The target is a DinB superfamily protein from Planctomycetia.

Target sequence: MSWNSQQFILEDLNLVHRYTLDMLSHVEDGLWFKQPQPGINTIAWQVGHIALVRYRLCLGLVRGESAGDSQLLPIAEYSRMFGKGSMPAKDPVAEYPSAGELRESLLAVHRQVMEEVPQLAESVLAEPCNITHPLFSTKGQAMRFCSKHEMLHVGQIGLLRRLLHCEIIR

Starting binder sequence: MEGFEFPSEEAREIVRRFLEKLEKEIRENPFEIFFKEDLKRLFEKFVEENANFSEELTEELFEIAYEIYKKRQ

Structure prediction before any mutation:
Amino acid sequence: MSWNSQQFILEDLNLVHRYTLDMLSHVEDGLWFKQPQPGINTIAWQVGHIALVRYRLCLGLVRGESAGDSQLLPIAEYSRMFGKGSMPAKDPVAEYPSAGELRESLLAVHRQVMEEVPQLAESVLAEPCNITHPLFSTKGQAMRFCSKHEMLHVGQIGLLRRLLHCEIIR
Amino acid sequence: MEGFEFPSEEAREIVRRFLEKLEKEIRENPFEIFFKEDLKRLFEKFVEENANFSEELTEELFEIAYEIYKKRQ
């Protein structure tokens, strides 16, 4: 099978998704909501942020928001709670979705991306994306950037695990 | 802030200061992603901390700031 843009995008997204799940699999759900220090975002925040950004870069910015997307994650709430520059929750246990809900959003968004990206024409990947960023300008470039952005946050989850004295796996 | 009209000099200065702060943060953190919703939230907080504008004026100024931001990229 020859490589094309969609396959390269999917390979990178799958790789980082597996790594994210591996990093999370060794963290008890309650620890997702512990702040290791005041003002440091929690693992729960990182998971919500990863799910939100994947939705935006790989679905929302590619084909627009559709009515069914709210079944993947509560987009407006995730934007408020987990968007870049959002304030850390005062009481994450009370304010954030449960670890199960966060995990399901992460899985649901990834499943939807795996279903939709192979269907995209190369001409769609070449279209300008509707977000301004110094490192990408097309929809295809934005999707490729998604895996790099997620790896950044997986590294932050790794640091959070160490601060919370979790078992280290990578 | 070429080609954009502002309702006051205070409004112009608030937008200028916000964009300066934002552009600095982007230069220092090029792998971070600011969606429009994130920028709106940050701008609203910046106005709340540095000015006393109505919600209607804040929204108007945000759209101007966002258009300037896009144009400079």

However plausible they seem, the structures and binding effects described here are all computed, not measured.

What happens when the starting binder takes Glu37Asn + Arg41Ser? It is predicted to bind more weakly. Both positions lie in the binder's second helix. Glu37 forms a salt bridge with the target's Arg56, which neutral Asn only brushes. Arg41 hydrogen-bonds to the target backbone at Ser79 and Lys84 and rests on Ser86, whereas the short Ser makes no lasting contact.

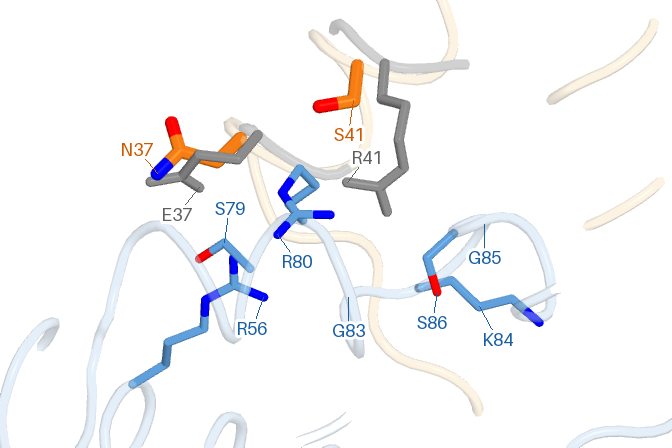
Glu37Asn + Arg41Ser near the target's Arg56, Ser79 and Lys84, with old side chains in gray, new ones in orange and target residues in blue. Only one of the repeated predictions is pictured each time, with dashes for its possible hydrogen bonds; the text counts only contacts that most of the models share.

How does the starting design respond to Ile33Leu + Arg41Asn? The modelled interface deteriorates. In the loop before the second helix, Leu33 keeps Ile's contacts with the target's His133, Phe145 and His149 and adds Phe136. Asn41, however, loses Arg's backbone hydrogen bonds, which makes it the likelier culprit.

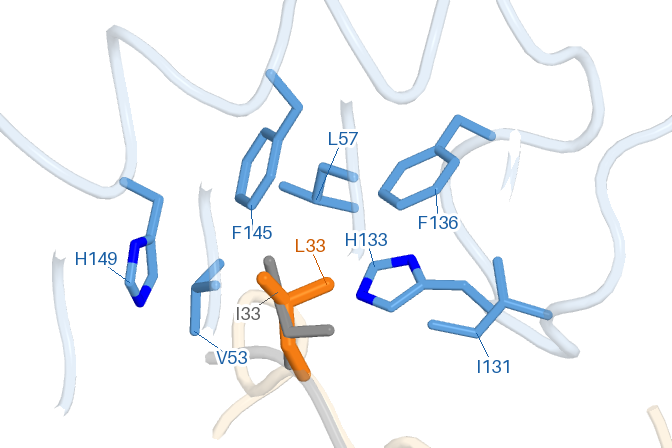
Ile33Leu beside the target's His133, Phe136, Phe145 and His149.

What about Phe35Ile + Tyr66Pro? This is expected to be a much weaker binder, and no reliable bound arrangement emerges. In the starting binder, loop residue Phe35 lies against the target's Val53, Arg56, Leu57, Leu61 and Ile131, a largely hydrophobic patch that Ile may fill poorly. Tyr66 hardly meets the target, but proline could disrupt the binder's third helix there.

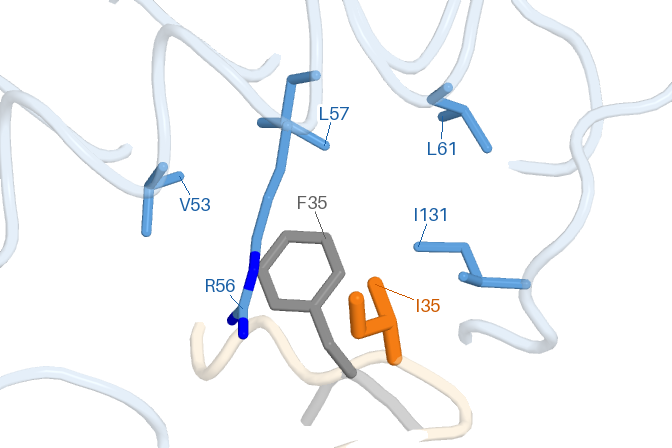
Phe35Ile with the target's Val53, Arg56, Leu57, Leu61 and Ile131.

How does Phe35Met + Tyr69Ser fare? The pair is predicted to diminish binding sharply. Flexible Met35 still reaches the target's Arg56, Leu61 and Ile131 but misses Val53 and Leu57. In the binder's third helix, Tyr69 packs against the target's Thr132 and hydrogen-bonds to its backbone, and Ser does neither. Losing either aromatic ring could be costly.

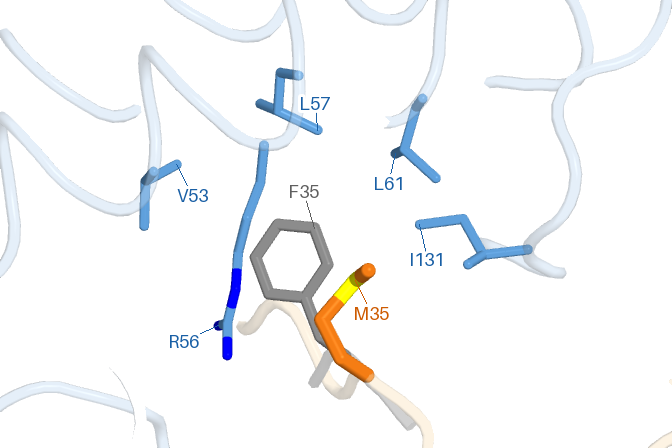
Phe35Met among the target's Val53, Arg56, Leu57, Leu61 and Ile131.

What follows from Phe31Ile + Asp38Gln? These mutations are predicted to be highly damaging, leaving the binder's placement uncertain. The original Phe31, in the loop, covers the target's Leu135 and Phe145. Asp38, in the second helix, pairs with the target's Arg56 and hydrogen-bonds to the Lys84 backbone. The design gives up both a broad ring and a complementary charge, and their effects cannot be separated.

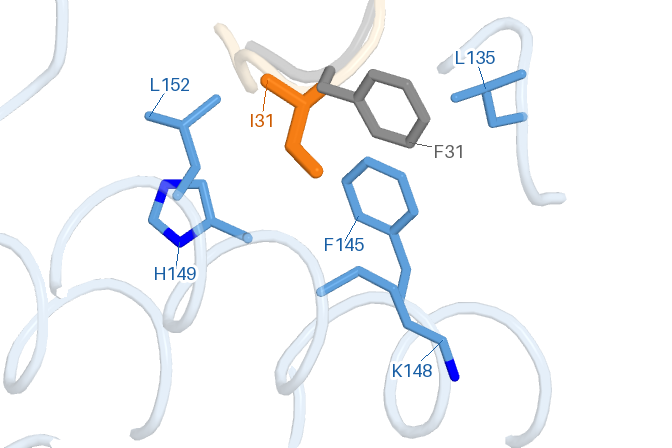
Phe31Ile near the target's Leu135 and Phe145.

And if the mutations are Asp38Lys + Gln73Glu? The design is predicted to bind far more weakly, with no dependable model of the complex. Lys38 would put a positive charge where Asp meets the target's Arg56 and Lys84, so repulsion is a reasonable guess. The binder's terminal Gln73, which leans on the target's Thr132, also becomes charged.

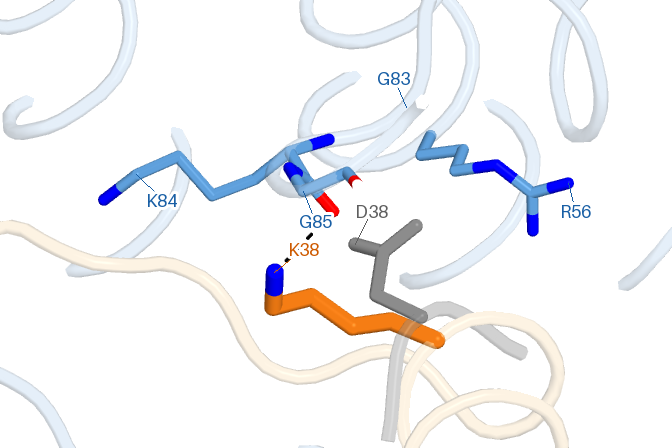
Asp38Lys near the target's Arg56 and Lys84.

Where does Phe34Leu + Tyr69Val lead? The modelled interface deteriorates, so the starting sequence remains the best design so far. Loop residue 34 touches the target's Lys84 as either Phe or Leu, though a flat ring may cover the lysine's hydrocarbon stem better. Val69 keeps a backbone hydrogen bond with the target's Thr132 but loses Tyr's packing there.

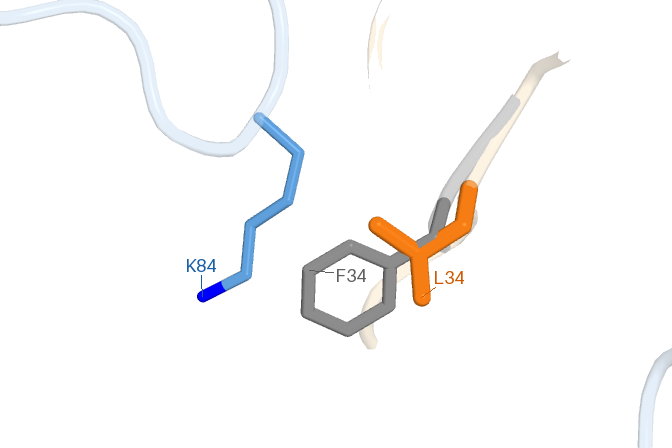
Phe34Leu beside the target's Lys84.

What does Phe34Tyr + Lys45Arg do? It is predicted to boost binding, and both mutations are carried forward. Tyr34 keeps a ring against the target's Lys84. In the second helix, Lys45 only grazes the target's Met87, whereas Arg packs against it and hydrogen-bonds to the Gly85 backbone. The binder's Leu42 also settles onto Gly85. Arg's broad, hydrogen-donating tip probably suits this exposed backbone, although Tyr may contribute too.

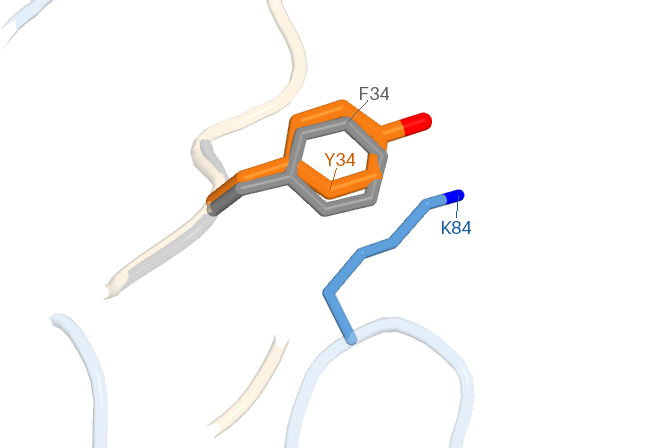
Phe34Tyr beside the target's Lys84.

How does the best design so far take Glu37Asn + Arg45Tyr? The result is expected to be a weaker binder. Asn37 again forfeits the salt bridge to the target's Arg56. Tyr45 preserves the packing on the target's Met87 but not the hydrogen bond to Gly85, suggesting that bulk alone may not replace these polar links.

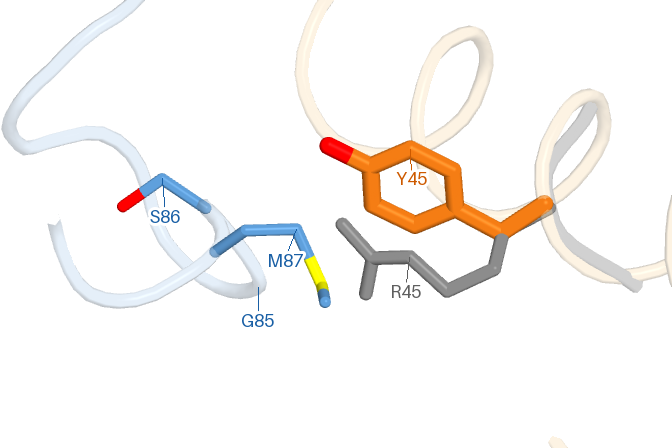
Arg45Tyr near the target's Gly85, Ser86 and Met87.

What is the effect of Asp38Met + Arg45Leu? Binding is predicted to diminish greatly, and the binder finds no convincing position. Asp38 and Arg45 hydrogen-bond to the target backbone at Lys84 and Gly85, respectively. Hydrophobic side chains cannot take over those roles, which may leave this target loop poorly held.

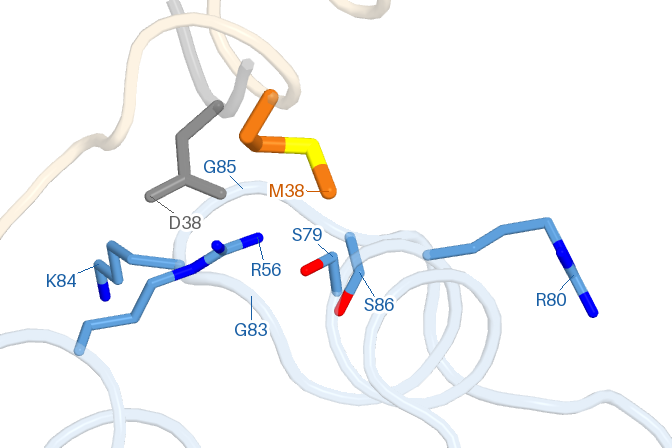
Asp38Met near the target's Arg56, Gly83, Lys84 and Gly85.

What comes of Ile33Val + Gln73Ile? The pair is predicted to be advantageous and joins Tyr34 and Arg45 in the best design so far. The smaller Val33 keeps the target's His133 and Phe145 as partners and trades Leu57 and His149 for Val53, while the binder's Pro30 gains contact with the target's Leu135. Ile73 rests on the target's Thr132, as Gln did. A better-seated loop or a more hydrophobic contact at the chain's end could be responsible, but the contacts do not settle which.

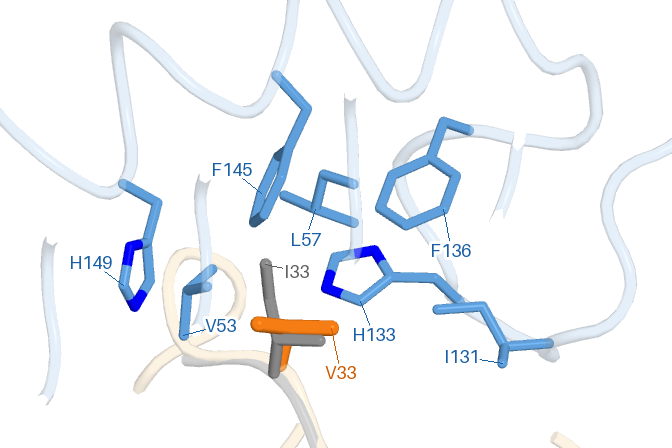
Ile33Val among the target's Val53, Leu57, His133, Phe145 and His149.

How does Tyr34Gly + Ile73Gln compare? The modelled interface deteriorates markedly. Gln73 restores the starting residue and still touches the target's Thr132. Gly34 has no side chain to lay against the target's Lys84, and the binder's Asp38 loses its hydrogen bond to that residue. The missing ring, perhaps along with a floppier loop, probably accounts for much of the drop.

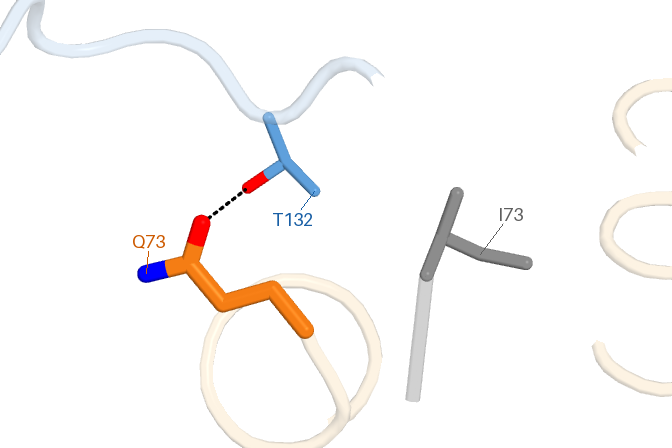
Ile73Gln beside the target's Thr132.

What happens with Glu32Ile + Leu42Asn? The design is predicted to bind much more weakly. In the loop, Ile32 retains Glu's packing on the target's Lys84 and its backbone hydrogen bond to His133, but cannot hydrogen-bond to His153. Asn42, in the second helix, gains a hydrogen bond to the target's Lys84 backbone while the binder's Asp38 loses its own. Removing an acid from these polar surroundings may be the larger cost.

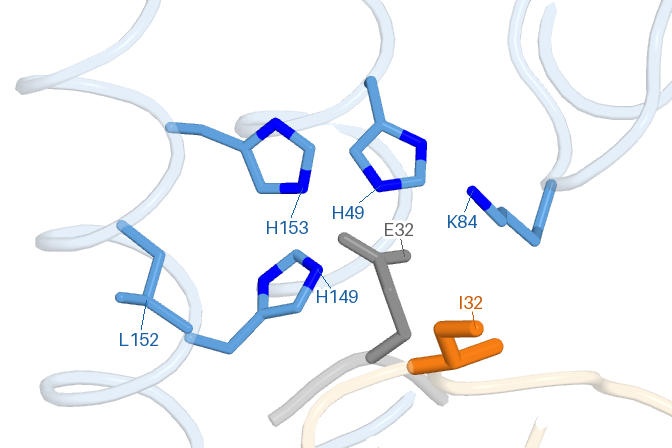
Glu32Ile near the target's Lys84, His149 and His153.

What should we make of Ile26Glu + Glu37Tyr? This is expected to be a far weaker binder. Ile26, in the first helix, gives the target's Pro134 a hydrophobic partner, whereas charged Glu scarcely reaches it. Tyr37 lies against the target's Ser79 and Arg80 but surrenders the salt bridge to Arg56 and the hydrogen bond to Ser79. The new packing does not appear to repay these losses.

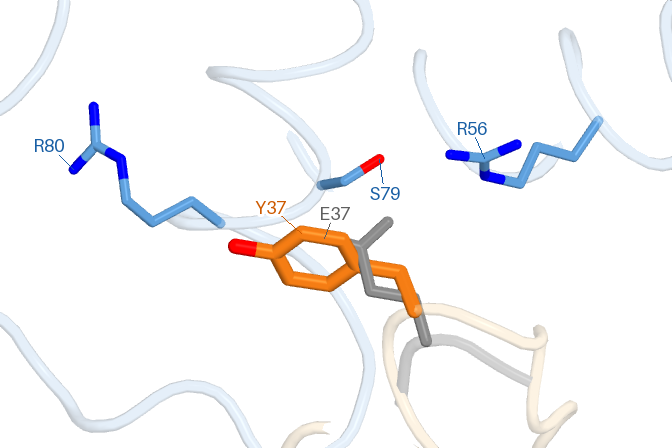
Glu37Tyr near the target's Arg56, Ser79 and Arg80.

How does the binder respond to Ser8Asp + Phe31Asp? The change is predicted to be severely damaging. Position 8, in an early loop, makes no persistent target contact in either form. Phe31 now rests on the target's Leu135 and Lys148, while Asp loses both and touches Leu152 instead. A small, charged group probably suits this leucine-rich surface poorly.

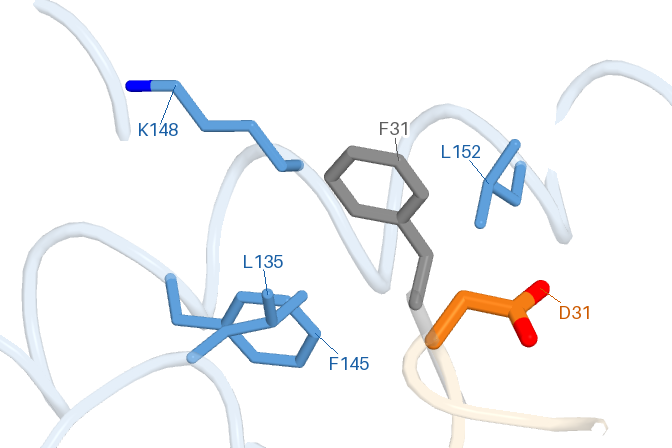
Phe31Asp near the target's Leu135, Lys148 and Leu152.

What about Glu37Gln + Asp38Gly? These mutations are predicted to diminish binding steeply, and no trustworthy complex is obtained. In the best design so far, both acids form salt bridges with the target's Arg56. Removing them leaves that charge without these partners, and glycine may also loosen the binder's second helix.

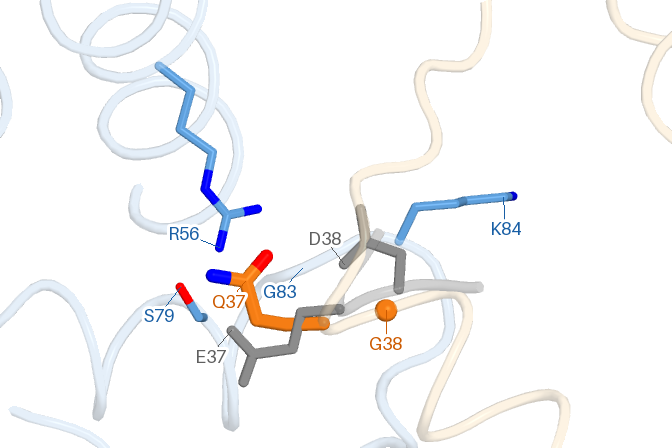
Glu37Gln + Asp38Gly near the target's Arg56, Ser79 and Lys84.

Where does Val33Gln + Lys70Glu leave the design? It is predicted to bind more weakly. Gln33 swaps the target's Val53 for Leu57 and Phe136, placing a polar amide among mostly hydrophobic neighbours. Position 70, in the third helix, only skims the target either way. The binder's Asp38 and Arg41 also lose their hydrogen bonds to the target's Lys84, and Arg41 sits near the like-charged Arg56, so the disturbance seems to spread beyond the mutated sites.

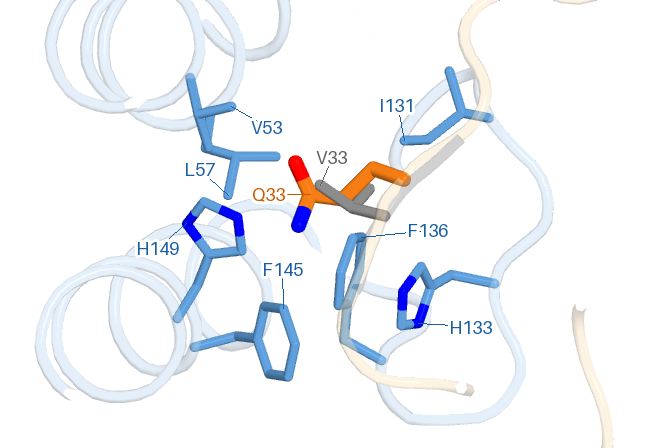
Val33Gln among the target's Val53, Leu57, His133, Phe136 and Phe145.

The best design overall carries Ile33Val + Phe34Tyr + Lys45Arg + Gln73Ile. It is predicted to bind far more tightly than the starting design, with a confidently modelled interface.

Final binder sequence: MEGFEFPSEEAREIVRRFLEKLEKEIRENPFEVYFKEDLKRLFERFVEENANFSEELTEELFEIAYEIYKKRI

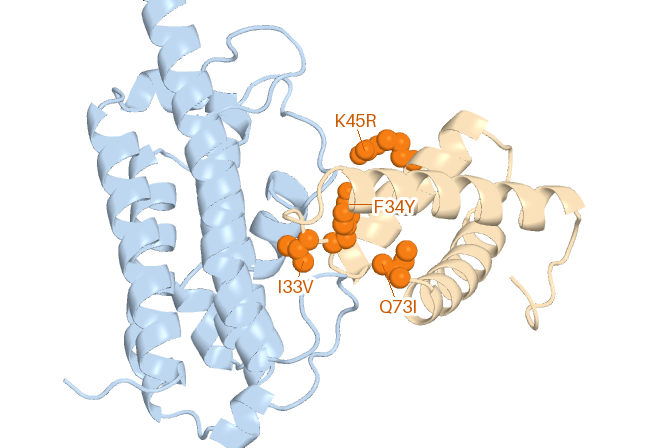
The final complex, with the target in pale blue, the binder in pale orange and the side chains that differ from the start as orange spheres.

What, then, does this target want from a binder? Since the mutations come in pairs, each preference is an inference. In the binder's central loop, the predictions favor aromatic rings at 31, against the target's Leu135 and Lys148, at 34, against Lys84, and at 35, against Arg56, Leu57 and Ile131. Between them, they favor Glu32 reaching the target's His153 and a compact hydrophobic Val33 facing Val53, His133 and Phe145.

Along the second helix, the predictions favor acids at 37 and 38 for the target's Arg56, and arginines at 41 and 45 to hydrogen-bond to the target backbone at Ser79, Lys84 and Gly85. The binder's Ile26, Leu42, Tyr69 and Ile73 add packing against the target's Pro134, Gly85 and Thr132. The predictions argue against neutralizing or reversing the acids, replacing the arginines with short or nonpolar residues, giving up the rings, placing polar groups on hydrophobic patches, and putting proline or glycine into the binder's helices.